# Designing a minibinder against the NosL copper chaperone

The target was the NosL copper chaperone from Pseudomonadota.

Target sequence: MRRALVAAALLSAFLLANCKKEQDAPPPAPYALTSEAIGRYCGMNVLEHPGPKGQIILDAQVPEPIWFSSARDALAFTMLPEEPKDIAAIYVSDMSKAPSWEKPGENNWIDARKAFYVIGSSLRGGMGAEEAVPFSTEEGARQFSTENGGRVVSFGQVPQDYVLGAGGVEPTTTSPIDAEEKVEGRDHG

Starting binder sequence: DEEKEIEKEWQRYFYIFRIRLAYYGEDDPELKELLRKVVKLAVKTNSNRIKKMTYKYLKKKLKKLEEEGKENSEVVKDYKEYIEYLKKKIK

Structure prediction before any mutation:
Amino acid sequence: MRRALVAAALLSAFLLANCKKEQDAPPPAPYALTSEAIGRYCGMNVLEHPGPKGQIILDAQVPEPIWFSSARDALAFTMLPEEPKDIAAIYVSDMSKAPSWEKPGENNWIDARKAFYVIGSSLRGGMGAEEAVPFSTEEGARQFSTENGGRVVSFGQVPQDYVLGAGGVEPTTTSPIDAEEKVEGRDHG
Amino acid sequence: DEEKEIEKEWQRYFYIFRIRLAYYGEDDPELKELLRKVVKLAVKTNSNRIKKMTYKYLKKKLKKLEEEGKENSEVVKDYKEYIEYLKKKIK
Repeated sequence: MRRALVAAALLSAFLLANCKKEQDAPPPAPYALTSEAIGRYCGMNVLEHPGPKGQIILDAQVPEPIWFSSARDALAFTMLPEEPKDIAAIYVSDMSKAPSWEKPGENNWIDARKAFYVIGSSLRGGMGAEEAVPFSTEEGARQFSTENGGRVVSFGQVPQDYVLGAGGVEPTTTSPIDAEEKVEGRDHG
Repeated sequence: DEEKEIEKEWQRYFYIFRIRLAYYGEDDPELKELLRKVVKLAVKTNSNRIKKMTYKYLKKKLKKLEEEGKENSEVVKDYKEYIEYLKKKIK
């Protein structure tokens, strides 16, 4: 009875060693920020705005990134259901290395998924919005938070409603133009 | 803090407007109401910065539509009206 030897235990030899067959290609390197970069959501030159910038590379075979005038806009891309979810890389400016709030650096990129962010600080970035200010280290983020307010979160902890905005009161249907501003055309009759 | 809430609402509707424009184009039936909400909220912020950013965005979009030969579209009339309205409110 039994002890027909168990090679079955050896069959549980790890299939984990085979994960290499499905591995991802290394992410494409970030592009240097150029004076021609137009932001995806602002439609303007990204250099017209202060604060950190973003870039998304959808496909390594496409030679241009999608530019963002803010880190917040780059994060919004990852959260909006209308945008593609399969991206090759996402980079944001490392504000611990930026010369100033107005000058984030042309080649100053970190992987957005590994960055620490300060949310709720007093500084405003592109499109006049609050930022998710990115840092390569938690210590750099905490120092920024001490000086400017806000709290430090990781990439996965950035709240969606902080980035995309929140529903306030449902607006009325009254046109802002039709209200009471029709002075110029009608009174001259 | 009501001014901050208005700015967040402007940001949300402005993202929604821009995304729908990018994916569905100028003829998307939801754009007319979304644009109205974005402009109304921009004025309510009491921020010349936000009003100017909205104004500059609409001017750039209008210019692009005119370059594409679409100056007779319904949305061009709305852009022209809102551009003029925002310009009055920036001062």

All structures and binding effects described here were model predictions, and experiments might show something different.

1. The double change I19K+Y23M ranked lower than the starting design, which remained the parent sequence. In the binder's first helix, I19 had rested against target Y41, L80 and E82, while Y23 had hydrogen-bonded to target E83 and the backbone of E82. The variant could not be placed reliably, and the effects of the two changes could not be separated.

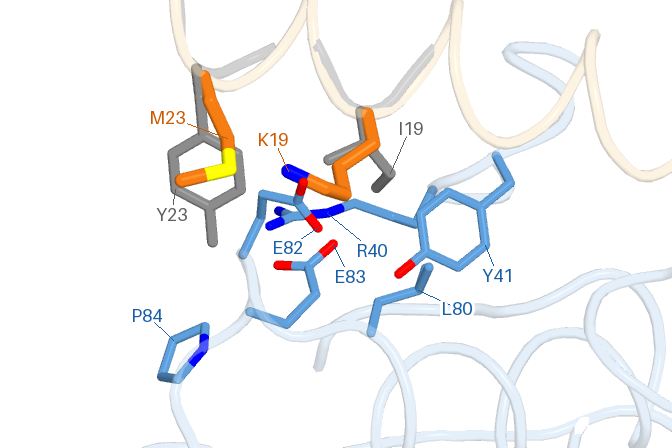
I19K+Y23M is overlaid on the parent pose, with old side chains in gray, new ones in orange and target residues, including Y41, L80, E82 and E83, in blue. Here and below, any dashes link polar atoms that lie close in one sampled model; the text counts only contacts that most of the models share.

2. R18Q was predicted to bind much more tightly and became the parent sequence. At this first-helix position, arginine and glutamine both lay against target Y41 and hydrogen-bonded to its backbone. The binder shifted, bringing its Y15 against target L80 and its A22 against target R40, while its Q11 lost a hydrogen bond to the backbone of target V163. The shorter, neutral side chain may have let the helix settle more favorably.

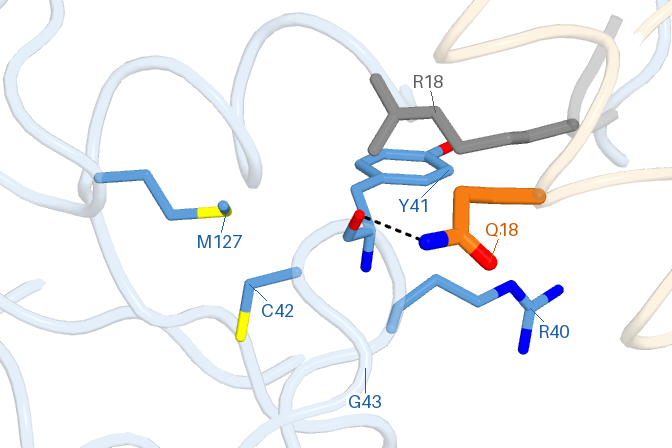
R18Q is shown with target R40, Y41, C42 and M127.

3. I16A greatly underperformed the parent sequence in silico and was dropped. The isoleucine, also in the first helix, had only grazed target E82, and alanine just reached target V169. In the shifted pose, binder I19 lost contact with target Y41, suggesting that bulk at position 16 helped to seat the helix.

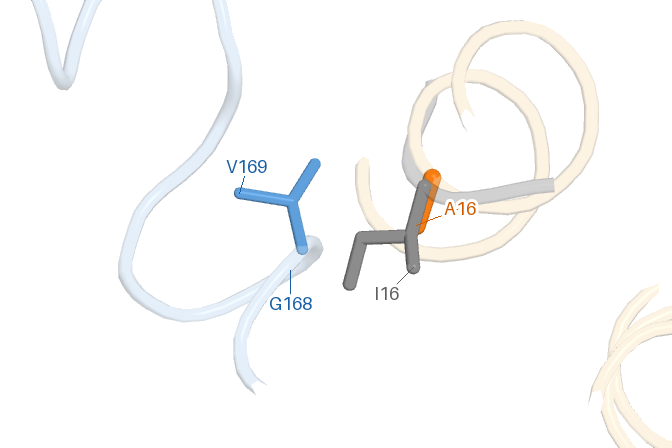
I16A is shown in the variant's pose near target G168 and V169.

4. R36Q scored far below the parent sequence and was discarded. From the second helix, arginine had formed a salt bridge with target D178, whereas glutamine found no lasting partner. Binder K8 gained contact with target A166, but binder Y15 left target A76 and L80, and binder I19 left target E83. The charge pair may have steadied this particular pose.

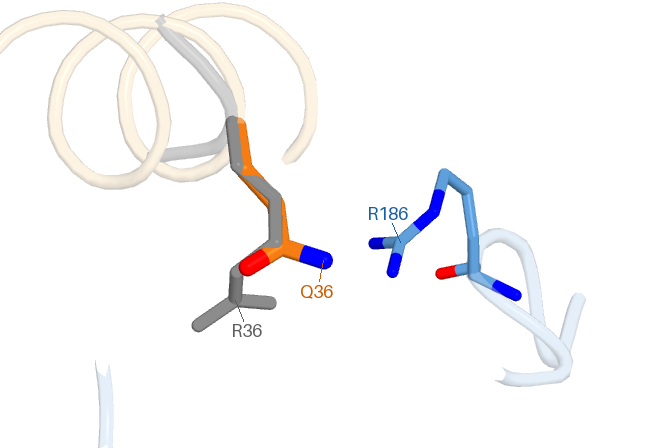
R36Q is shown in the variant's pose near target R186.

5. K8M was predicted to diminish binding sharply and was not kept. This first-helix lysine had paired with target D161 and touched target G165. No reliable pose emerged with methionine, possibly because an uncharged side chain could not replace the salt bridge.

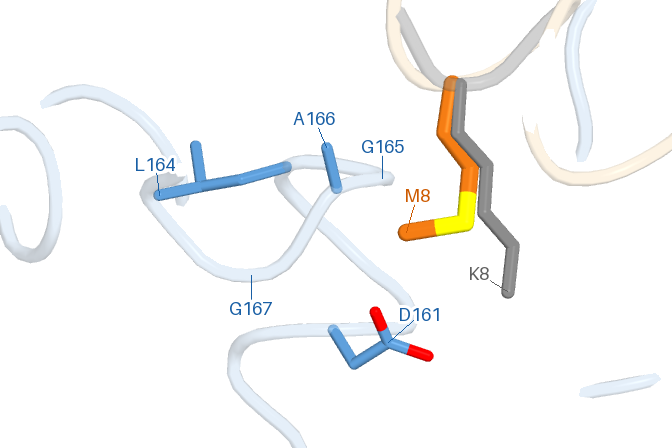
K8M is overlaid on the parent pose beside target D161, G165 and A166.

6. I19L ranked far lower, leaving the parent sequence unchanged. Isoleucine had nestled among target Y41, L80, E82 and E83, but the leucine variant had no dependable placement. Since the two residues are alike in size and hydrophobicity, the site probably depended on where the side chain branched.

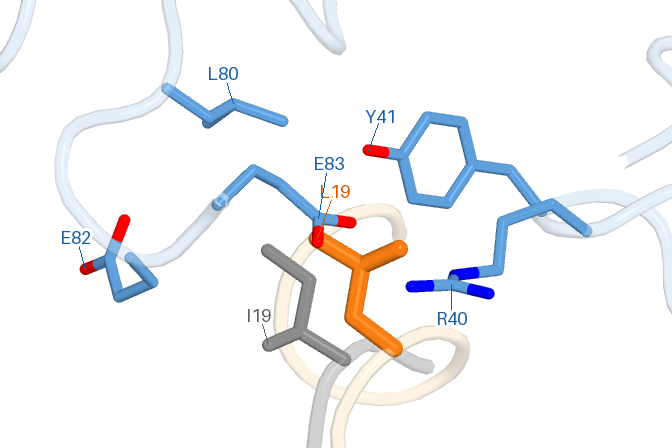
I19L is overlaid on the parent pose among target Y41, L80, E82 and E83.

7. Y23M alone was predicted to bind much more weakly and was set aside. Methionine lay against target E82 and E83 but lacked tyrosine's hydrogen bond to E83. As the pose moved, binder K8 parted from target G165, and binder Y15 from target Y41 and L80. This acidic patch appeared to favor a hydrogen-bond donor over nonpolar contact alone.

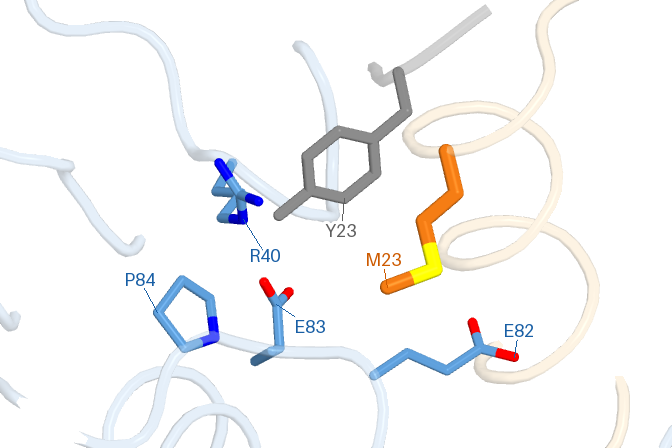
Y23M is shown with target R40, E82, E83 and P84.

8. E2N+I16L greatly outperformed the parent sequence in silico, and both changes were carried forward. Binder position 2 had no persistent target contact before or after, whereas L16 packed against target E82, which isoleucine had merely brushed. Binder K56 also met target M44, while binder Y57 left target C42. The contacts made leucine the likelier contributor, but neither change was tested alone.

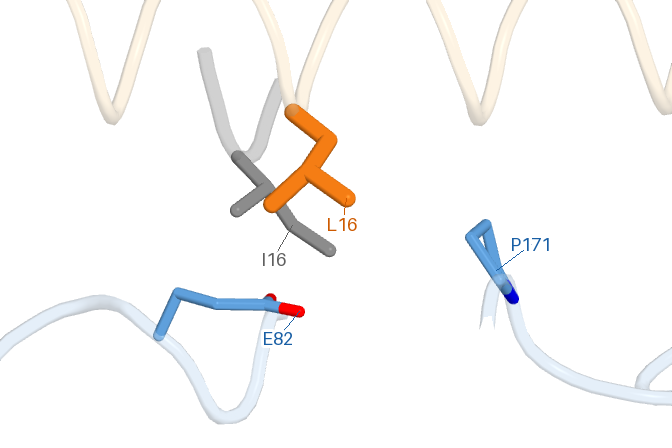
I16L is shown with target E82 and P171.

9. Q11N scored far below the new parent sequence and was rejected. The first-helix glutamine had made only glancing contact with target R72, as asparagine did with target R72 and V163. The binder moved, its Y57 regaining target C42 and its M53 losing target H49. These small differences did not readily explain so large an effect.

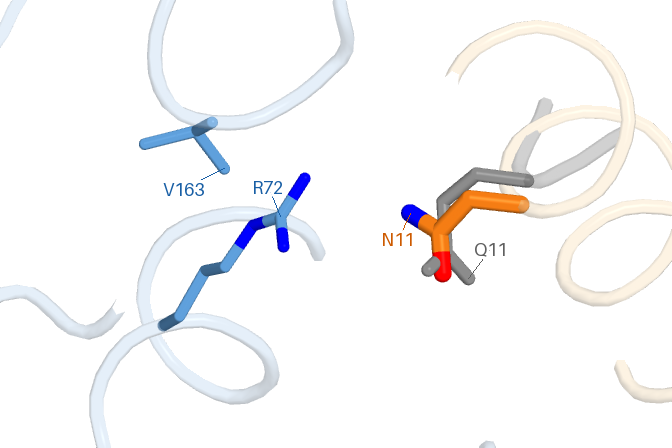
Q11N is shown with target R72 and V163.

10. I19K alone ranked far lower than the parent sequence, so isoleucine stayed. It had been in contact with target Y41, E82 and E83, and the lysine variant could not be positioned with confidence. Although the nearby glutamates might have attracted a positive charge, this result and that of I19L suggested that isoleucine's compact, branched shape mattered more.

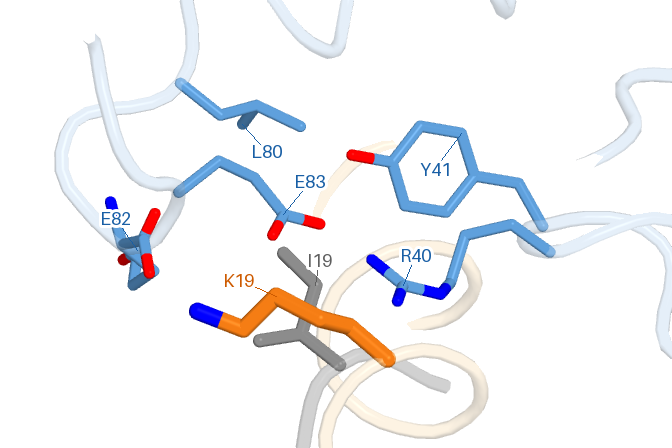
I19K is overlaid on the parent pose among target Y41, L80, E82 and E83.

11. Y15F was predicted to boost binding and entered the parent sequence. In the first helix, tyrosine had contacted target Y41, D73, A76, L80 and L164, with a hydrogen bond to D73. Phenylalanine kept the packing against Y41, D73 and A76 without that bond. In the shifted pose, binder W10 reached target G128 and binder Q11 settled against target R72 and A129, while binder K8 left target G165 and binder L16 and I19 left target E82. Removing the hydroxyl may have freed the ring to sit more favorably in a partly nonpolar site.

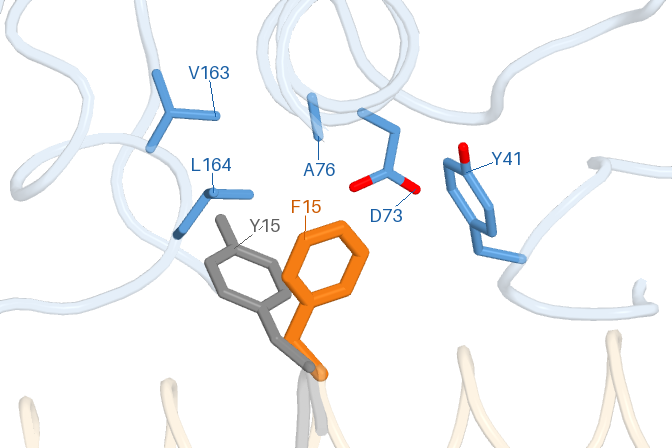
Y15F is shown in the variant's pose with target Y41, D73, A76 and L164.

12. E7Q+F14V underperformed by a wide margin in silico, and neither first-helix change was retained. Glutamine lost the salt bridge from binder E7 to target R124, while valine, like phenylalanine, touched target M127. Binder W10 moved from target G128 to M127, and binder F15 gained target L164, but binder Q11 lost its packing against target R72 and its hydrogen bond to the target E130 backbone. The lost charge, the lost ring or both could have been responsible.

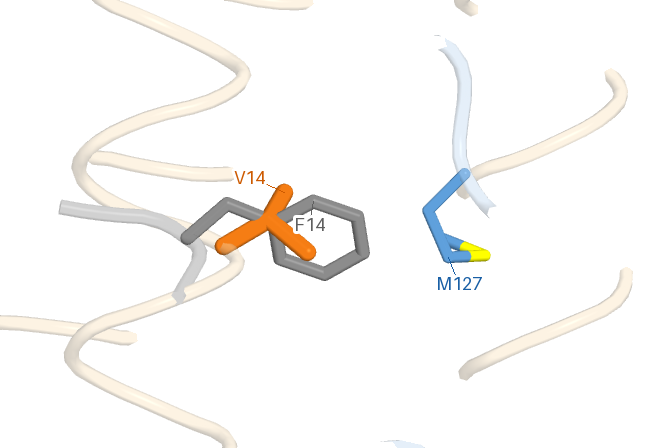
F14V is shown with target M127.

13. R49W was predicted to bind more weakly and was not adopted. The third-helix arginine had lain against target R124, despite their like charges, and hydrogen-bonded to the backbone of target G128. Tryptophan touched both residues without forming that bond. Hydrogen bonds from binder Q11 to target E130 and from binder R12 to the target E170 backbone also disappeared. These losses seemingly outweighed any relief of repulsion and a new contact between binder Y23 and target Y41.

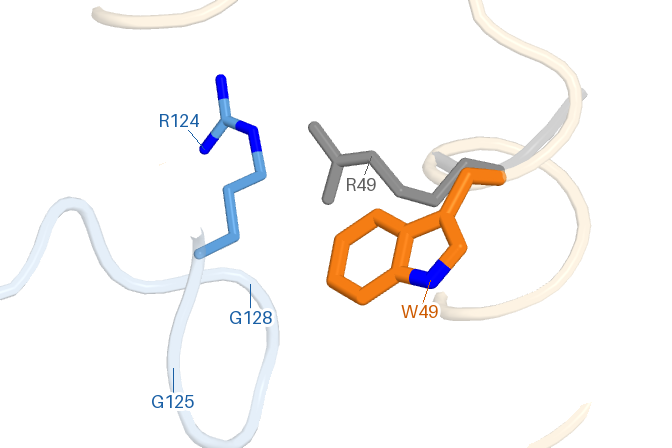
R49W is shown in the variant's pose with target R124, G125 and G128.

14. M53V ranked about level with the parent sequence, which was retained. Both side chains reached from the third helix to target M127 and G128, and the variant added a salt bridge between binder K8 and target E130. A smaller hydrophobic residue apparently sufficed here.

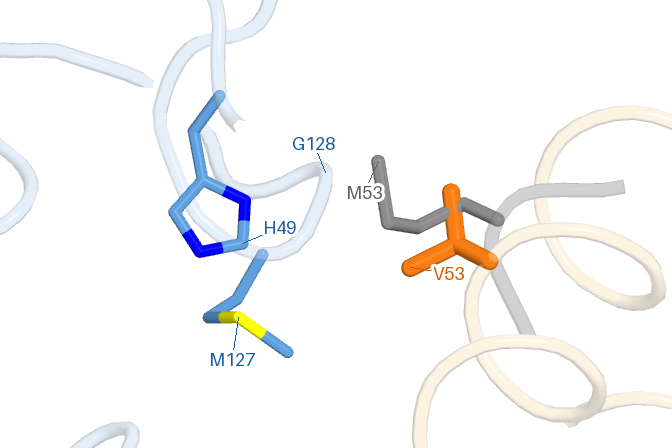
M53V is shown with target H49, M127 and G128.

15. K61L left predicted binding essentially unchanged and was not carried forward. The third-helix lysine had donated a hydrogen bond to the backbone of target C42, whereas leucine made no consistent contact. That bond probably contributed little, as is common where water competes for the same groups.

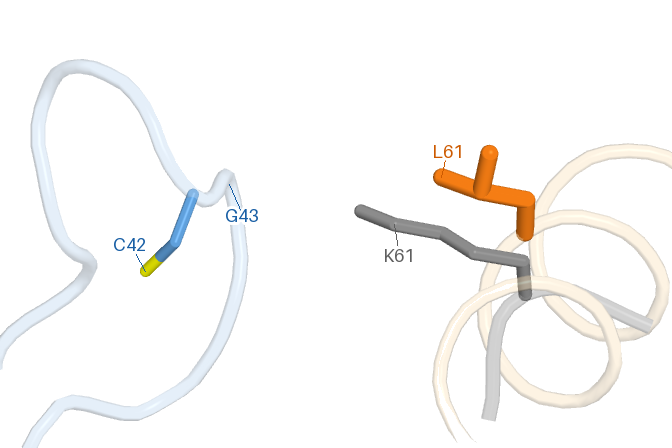
K61L is shown with target C42 and G43.

16. R36L scored on a par with the parent sequence, so arginine remained. Neither residue engaged the target steadily, since the salt bridge to target D178 seen before trial 4 was no longer present. The contrast with R36Q suggested that this charge mattered only in a pose that gave it a partner, although the replacements also differed.

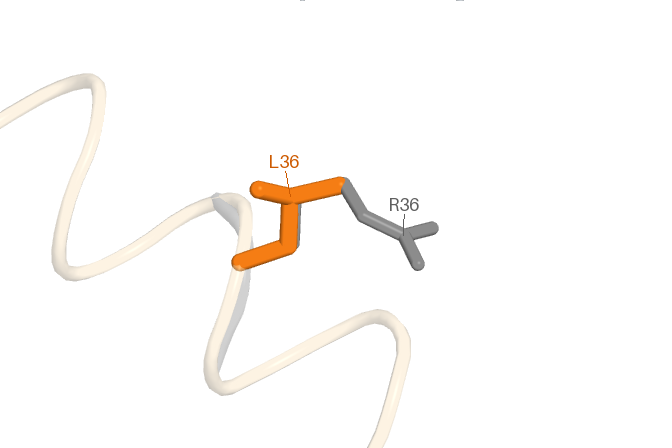
R36L is shown in the variant's pose, with no target residue close enough to draw.

The best design overall carried E2N+Y15F+I16L+R18Q. It ranked far higher than the starting design, and its interface was predicted with confidence.

Final binder sequence: DNEKEIEKEWQRYFFLFQIRLAYYGEDDPELKELLRKVVKLAVKTNSNRIKKMTYKYLKKKLKKLEEEGKENSEVVKDYKEYIEYLKKKIK

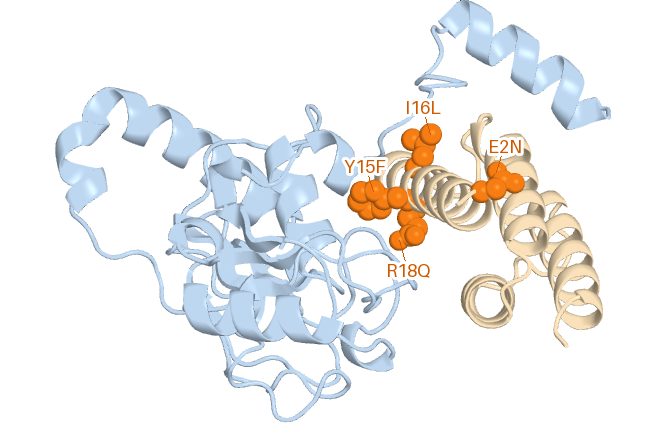
The whole final complex is shown with the target in pale blue, the binder in pale orange and the side chains changed by E2N+Y15F+I16L+R18Q as orange spheres.

The predictions favored an interface carried mainly by the binder's first helix. Around target Y41, A76 and L80, they preferred a nonpolar aromatic ring at binder position 15, a neutral amide at 18 and isoleucine at 19. They also favored a bulky aliphatic residue at 16, tyrosine at 23 to bond with target E83, and glutamine at 11, which finally bonded to target E130. Binder E7 and F14, facing target R124 and M127, were best kept, although they were tested only together. In the third helix, arginine at 49 supplied a hydrogen bond to the target G128 backbone, while position 53 tolerated valine and 61 tolerated leucine.

The changes to avoid, by these predictions, were shortening binder residue 11 or 16, placing leucine or lysine at 19, and substituting methionine at 23 or tryptophan at 49. Removing the charge of binder K8 or R36 was also disfavored while it had an acidic partner on the target.